Mutating a minibinder against a Salinimicrobium alpha/beta hydrolase

The target is an alpha/beta hydrolase from Salinimicrobium, or possibly one domain of it: MKKVFSVLLLLFLSNSLSAQEITGDWYGELIVQDRNMGIVFHISENKDGYTTTLDSPAQNAFDIPVESTSFKDNVLEVKAPKLGGFHFKGRLKQEELSGSLRQGGALVPLKLSRGKPEDVKEEAKKE

The starting minibinder, our first reference: SDEEELDEKELNRLGFMFYLNYMFFAQEVKDNGGRVSEEELEEFLRQFEEFLRRFRELLERRRQ

Backbone model:
């Protein structure tokens, strides 16, 4: 009896943490035309739902707003028509977002994770 | 000395939009052996026209 109750409590807490797990920073690498393009999602939650901003650090582009962010049934959708029909759809599994990015007629795989790429800027300065 | 006070953030965002649209279009052309449908070509041209429109708006807002 006690062990069953503890397992149910842990499952409840895990579900709460999973909801919190969609917010924050997500780091991915987009490969298009044999080039790597780092993509960052910054997902926030407010009373109206979720919001997202995008970064593309290699292009020195930051805080790009998107028009629509939804997270349902472990599926995240990020739509930014003003970026030319940018549409990401991915599934959250164990702290990894696995999906694809559609832009125009092309569909490119995109996986994002919590790990910020090693910040070599500070290490490189010392060298 | 004449300084142009463009919002660098917005310029970079527009540059990213154009870069993204071009790279995806180029990928599609490559994937299809150099062929694209008329619909796909029109969509790319529509995106390029939107880029030019937003770039002109950026320049006009900077002058004011």
């Amino acid at each position: 009896m006690k062990k069953v109750f503890s397992v149910l409590l842990l499952l409840f807490l895990s579900n709460s943490l999973s909801a919190q797990e969609i917010t924050g920073d997500w780091y991915g690498e987009l490969i298009v035309q044999d080039r790597n393009m780092g993509i960052v999602f910054h997902i926030s939650e407010n009373k109206d739902g979720y919001t997202t901003t995008l970064d593309s650090p290699a292009q020195n582009a930051f805080d790009i707003p998107v028009e629509s962010t939804s997270f349902k049934d472990n599926v995240l959708e990020v739509k930014a028509p003003k970026l030319g029909g940018f549409h990401f759809k991915g599934r959250l599994k164990q702290e990894e977002l696995s999906g694809s990015l559609r832009q125009g007629g092309a569909l490119v795989p995109l996986k994002l994770s919590r790990g910020k790429p090693e910040d070599v800027k500070e290490e490189a300065k010392k060298e | 000395s004449d300084e142009e006070e463009l919002d660098e953030k917005e310029l970079n965002r527009l540059g990213f939009m154009f870069y993204l649209n071009y790279m995806f279009f180029a990928q599609e052309v490559k994937d299809n052996g150099g062929r694209v449908s008329e619909e796909e070509l029109e969509e790319f041209l529509r995106q390029f026209e939107e880029f030019l429109r937003r770039f002109r708006e950026l320049l006009e807002r900077r002058r004011q």

Every structure and binding outcome here is predicted from a model, not measured.

1. F16T+E28S. The binder's Phe16 lies against target residues including Ile39, Ile64 and Leu83, while its Glu28 hydrogen-bonds to the target's Gly105 backbone. In silico, the pair should lower affinity. Thr16 reaches only Ala61 and Ile64, and Ser28 loses the hydrogen bond. Threonine may be too small for this largely hydrophobic patch.

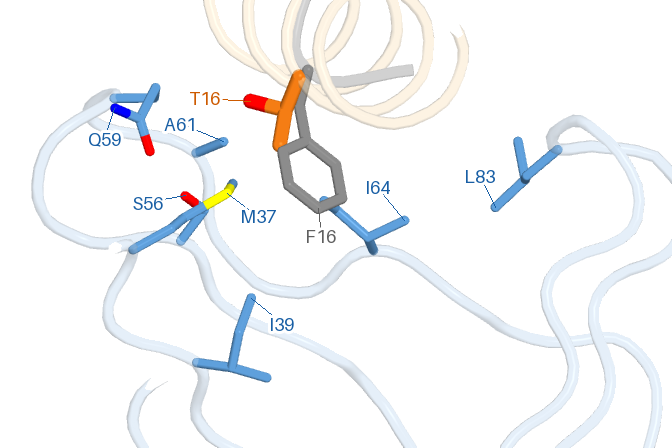
F16T near the target's Ile39, Ala61, Ile64 and Leu83, with the old side chain gray, the new one orange and target residues blue. The close-ups each come from a single predicted structure, whose polar contacts are dashed; the text counts only contacts that most of the models share.

2. F24E+E28G. Besides Glu28, this replaces the binder's Phe24, which nestles among the target's Leu30, Val32, Leu101 and Val108. Relative to the reference, the mutant is predicted to bind far worse. No reliable bound structure emerges. A charge among greasy side chains is likely costly, and glycine may also loosen the helix.

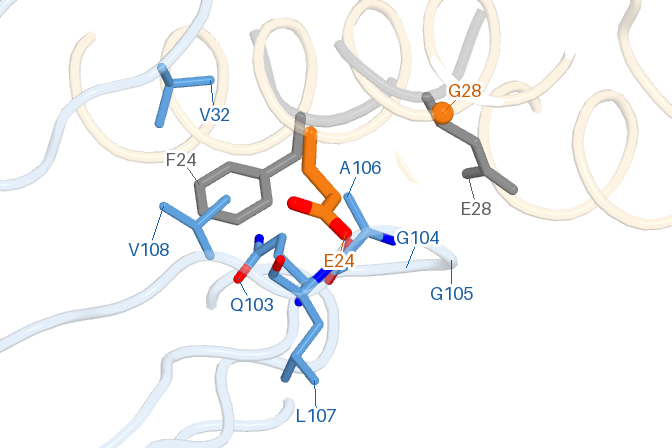
F24E+E28G overlaid on the reference pose, near the target's Val32, Gly105 and Val108.

3. M23Y+F24L. The binder's Met23 rests on the target's Val32, Gln33 and Arg35, next to the Phe24 site. The predicted verdict is reduced binding. Tyr23 loses Arg35, and Leu24 touches only Gln103. Leucine is hydrophobic, but seems to lack the ring's reach.

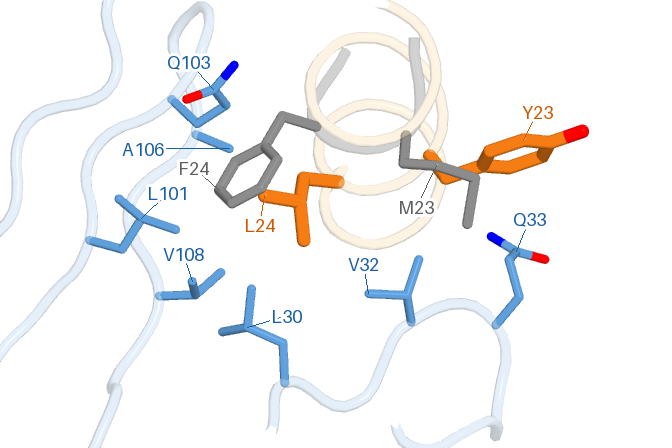
M23Y+F24L near the target's Leu30, Val32, Gln33 and Gln103.

4. F16I+K30R. Phe16 leaves its patch around the target's Ile64 again, and the binder's Lys30, salt-bridged to the target's Asp34, also changes. The computed call: much worse. The model cannot place this mutant with confidence. Arginine keeps the charge, so suspicion falls on isoleucine, which, like threonine, branches near the backbone and may fit poorly.

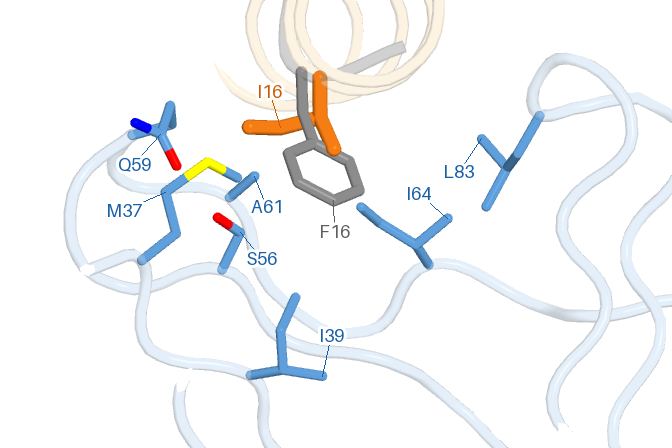
F16I near the target's Ile39, Ile64 and Leu83.

5. R13Y+L20F. The binder's Arg13 hydrogen-bonds to the backbone of the target's Phe62 and Asp63, and its Leu20 meets Met37, Phe86 and Gln103. In silico, affinity should fall. With no dependable pose to inspect, we can only guess that the rings crowd the interface or disrupt those bonds.

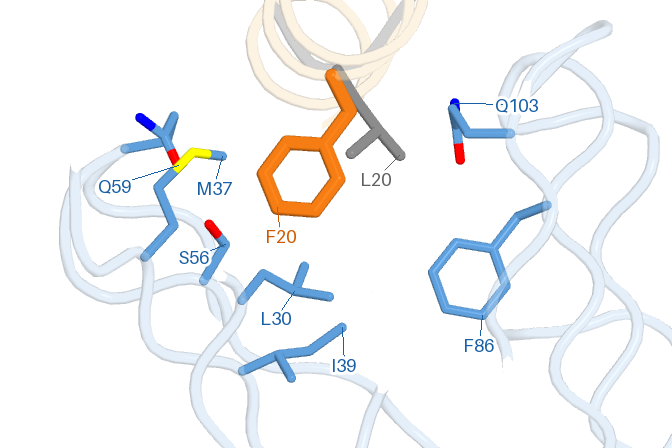
L20F near the target's Met37, Phe86 and Gln103.

6. K30Q+F55L. The binder's Lys30 pairs with the target's Asp34, whereas its Phe55 has no lasting target contact. This mutant is expected to bind about as well as the reference, which stays. Gln30 hydrogen-bonds to the target's Gln33 instead, apparently a fair trade for the salt bridge.

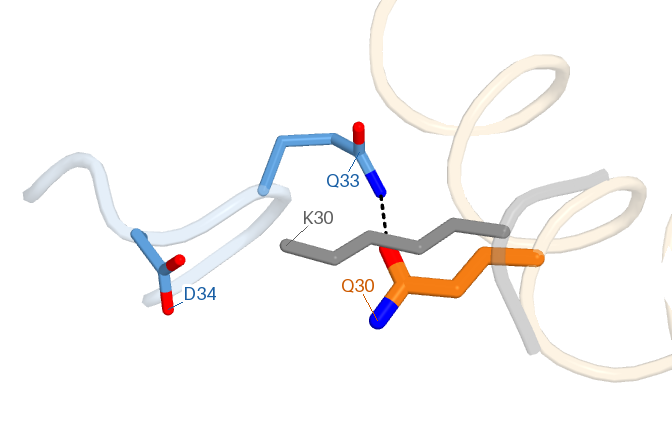
K30Q beside the target's Gln33 and Asp34.

7. M23I+F24D+Q27S. The binder's Met23, Phe24 and Gln27 all touch the target's Val32, and Gln27 also bonds to the Gln33 backbone. The predicted verdict is sharply reduced binding. The complex has no trustworthy structure. An acid in the hydrophobic Phe24 site is again a plausible cause, though the other mutations may contribute.

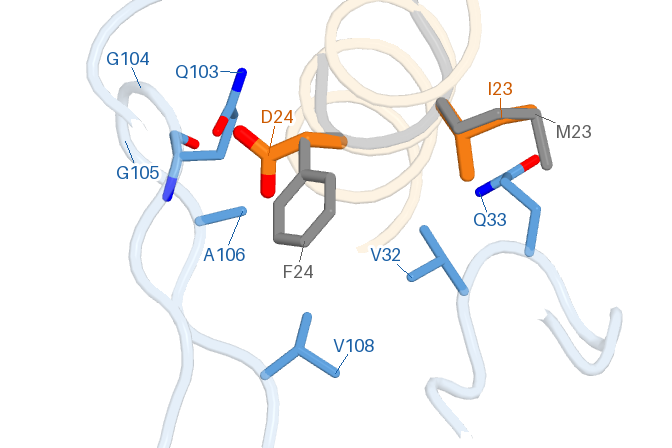
M23I and F24D overlaid on the reference pose, near the target's Val32, Gln33 and Val108.

8. R13Q+N21H. The binder's Arg13 holds the target's backbone at Phe62 and Asp63, and its Asn21 hydrogen-bonds to Gln103. The computed call: better, making this the new reference. Gln13 keeps the backbone bonds, so they need no positive charge. His21 settles against the target's Gly84, while the binder's Met17 gains Ile64, Phe86 and a backbone hydrogen bond with Gln103. That snugger seating may explain the gain.

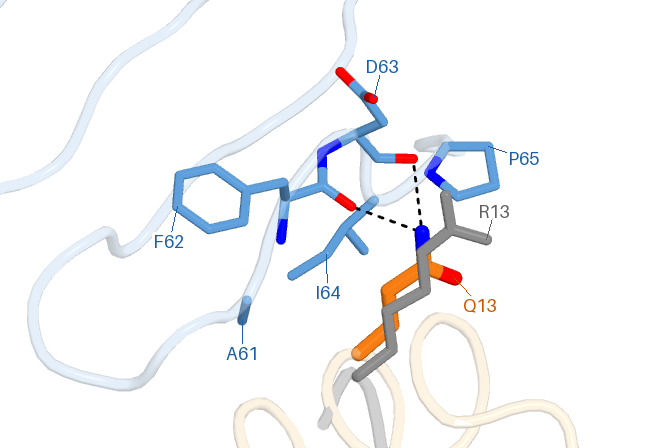
R13Q beside the target's Phe62, Asp63 and Ile64.

9. M17H+E50I. The binder's Met17 now sits among the target's Leu54, Ile64, Leu83 and Phe86, while its Glu50 just grazes Lys82. In silico, these mutations should lower affinity substantially. His17 retains only Leu83, and Ile50 makes no stable contact. A rigid, polar ring is probably a poor substitute for flexible methionine in this oily pocket.

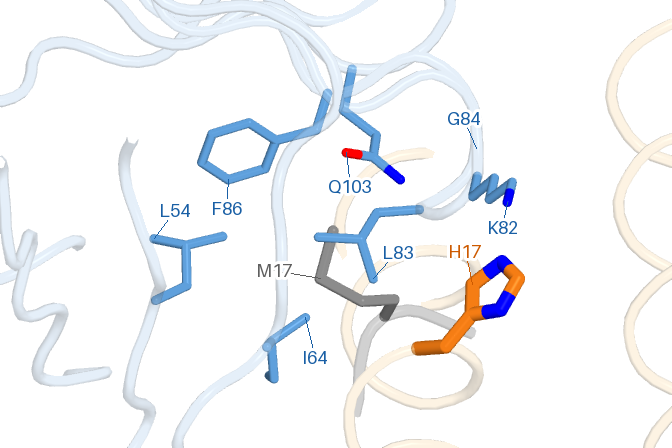
M17H near the target's Leu54, Ile64, Leu83 and Phe86.

10. D7I+K30Q. The binder's Asp7 has no persistent target contact, and its Lys30 still pairs with the target's Asp34. The mutant is predicted to bind better than the reference, and replaces it. Gln30 again bonds to Gln33, and the binder's Gln47 gains a bond to the target's Gly84 backbone. Ile7 stays off the interface, and K30Q was part of a neutral pair earlier, so the contacts do not clearly explain the improvement.

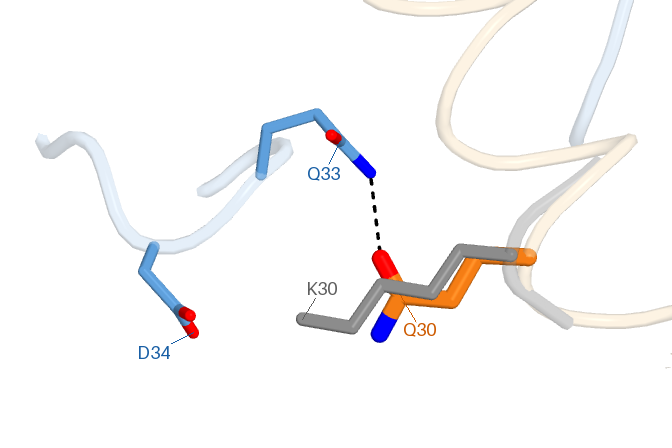
K30Q with the target's Gln33 and Asp34.

11. Y19E+F44Y+R54G. The binder's Tyr19 leans on the target's Met37, its Phe44 makes no regular contact, and its Arg54 bonds to the target's Lys82 backbone. The predicted verdict is improved binding, and all three carry forward. Glu19 forms a salt bridge with the target's Arg35, Tyr44 brushes Gly104, and Gly54 gives up the Lys82 bond. The charge pair is an appealing explanation, but it is not tested alone.

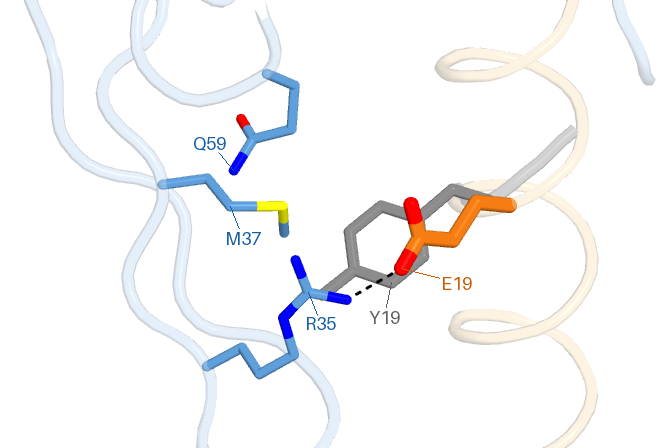
Y19E near the target's Arg35, Met37 and Gln59.

12. F24V+F51L. The binder's Phe24 fills its hydrophobic site, and Phe51, on the second helix, covers the target's Leu83 and Gly84. The computed call: worse. Leu51 keeps those partners, but Val24 loses Leu30, Val32 and Leu101, suggesting an underfilled site. The binder's Met17 also loses the target's Leu54 and its bond with Gln103.

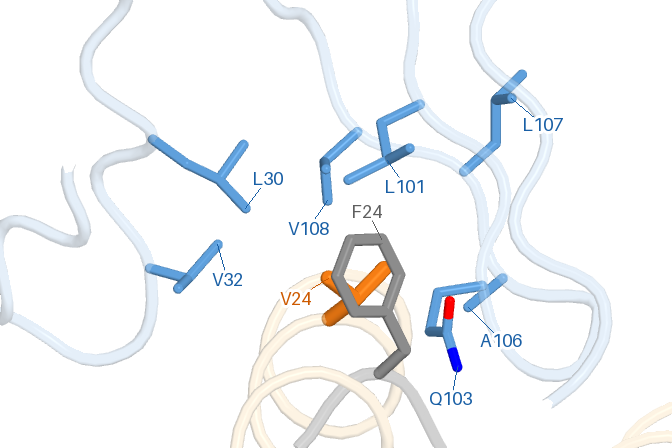
F24V near the target's Leu30, Val32, Leu101 and Val108.

13. E28D+F51L. The binder's Glu28 lies along the target's Gly105 and Ala106, and its Phe51 against Leu83 and Gly84. In silico, affinity should drop steeply. Asp28 bonds to the Gly105 backbone but leaves Ala106, Leu51 loses steady contact, and Met17 suffers the same losses as before. The shorter side chains may shift how the binder sits.

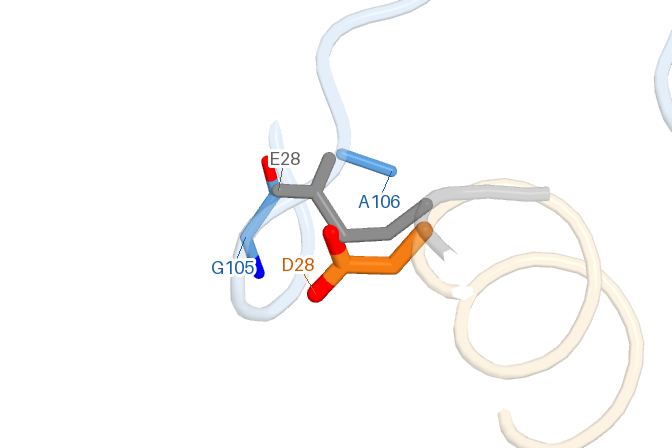
E28D beside the target's Gly105 and Ala106.

14. Q47G+G54Q. The binder's Gln47 touches the target's Gly84, while its Gly54 has no consistent partner. Relative to the reference, modelled binding is about the same, so neither mutation is kept. Gly47 loses its contact and Gln54 restores the bond to the target's Lys82 backbone. The effects may cancel, or both may be small.

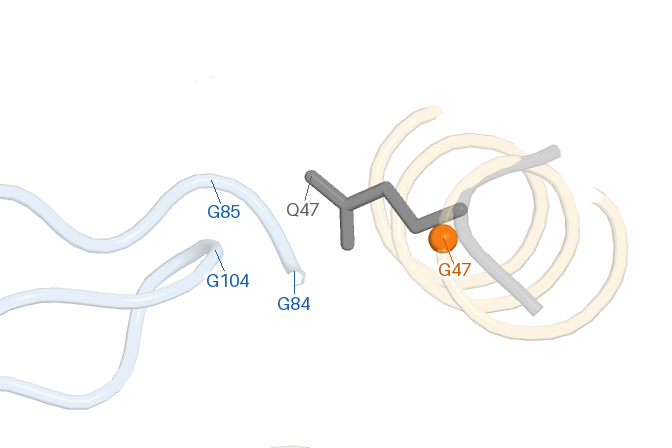
Q47G near the target's Gly84, Gly85 and Gly104.

15. E40V+F51L. The binder's Glu40 has no steady hold on the target, unlike Phe51 at Leu83 and Gly84. The predicted verdict is greatly reduced binding. Val40 reaches the target's Gly105 and Leu51 keeps its partners, so local contacts do not explain the drop. Met17 again loses Leu54 and the Gln103 bond, hinting that Phe51 helps position the first helix.

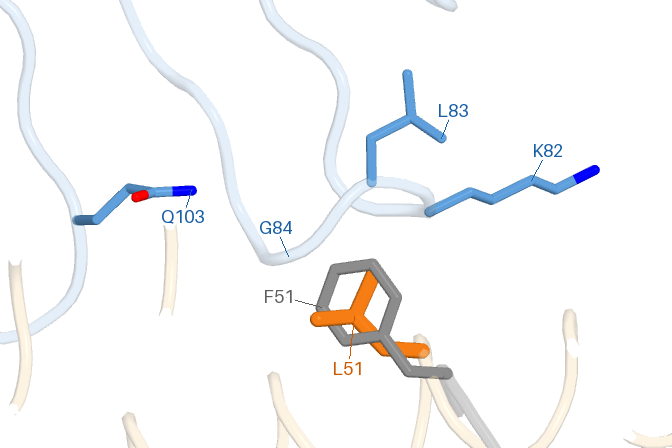
F51L near the target's Lys82, Leu83 and Gly84.

16. F24V+F51L+G54Q. This repeats mutant 12's replacement of both phenylalanines and also changes the binder's Gly54, which lacks a target partner. The computed call: no real difference, so the reference stands. Val24 still covers less than phenylalanine, but Gln54 bonds to the target's Lys82 backbone. G54Q alone separates this from mutant 12, so it appears to compensate here, perhaps through that bond or a steadier helix.

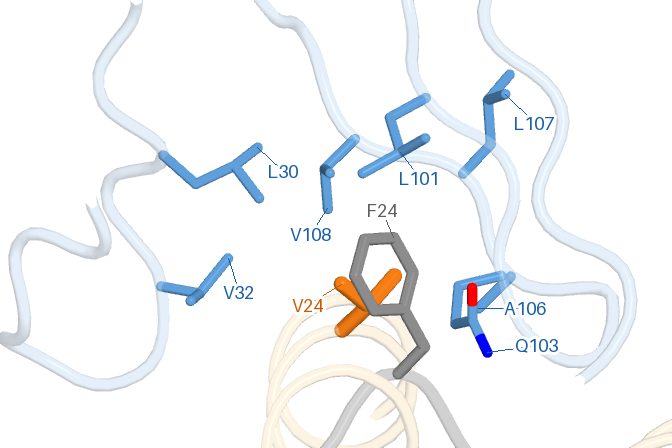
F24V among the target's Leu30, Val32, Ala106 and Val108.

The best design is mutant 11, which carries D7I+R13Q+Y19E+N21H+K30Q+F44Y+R54G. It has a confidently modelled interface and is predicted to bind far better than the start.

Its sequence: SDEEELIEKELNQLGFMFELHYMFFAQEVQDNGGRVSEEELEEYLRQFEEFLRGFRELLERRRQ

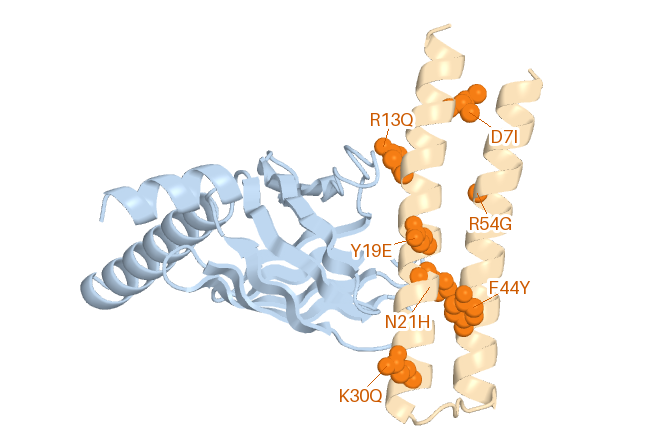
The final complex, with the target pale blue, the binder pale orange and side chains that differ from the start as orange spheres.

For this target, the predictions favor a hydrophobic stripe along the binder's first helix: Phe16 against the target's Ala61 and Ile64, flexible Met17 among Leu54, Leu83 and Phe86, Leu20 and Met23 on Met37, and a large aromatic at 24 spanning Leu30, Val32, Leu101 and Val108. On the second helix, they favor Phe51 over the target's Leu83 and Gly84.

Around that core, the preferred designs use polar side chains: Gln13 for the target's Phe62 and Asp63 backbone, His21 by Gly84 and Gln103, Gln27 and Gln30 for Gln33, and Glu28 along Gly105 and Ala106. Lys9 and Glu19 complement the target's charged Asp63 and Arg35.

The predictions argue most strongly against acids at binder position 24, and also disfavor histidine at 17, added rings at 13 and 20, and smaller side chains at 16, 24 or 51. Since the mutations always come in groups, these are trends and not proven individual effects.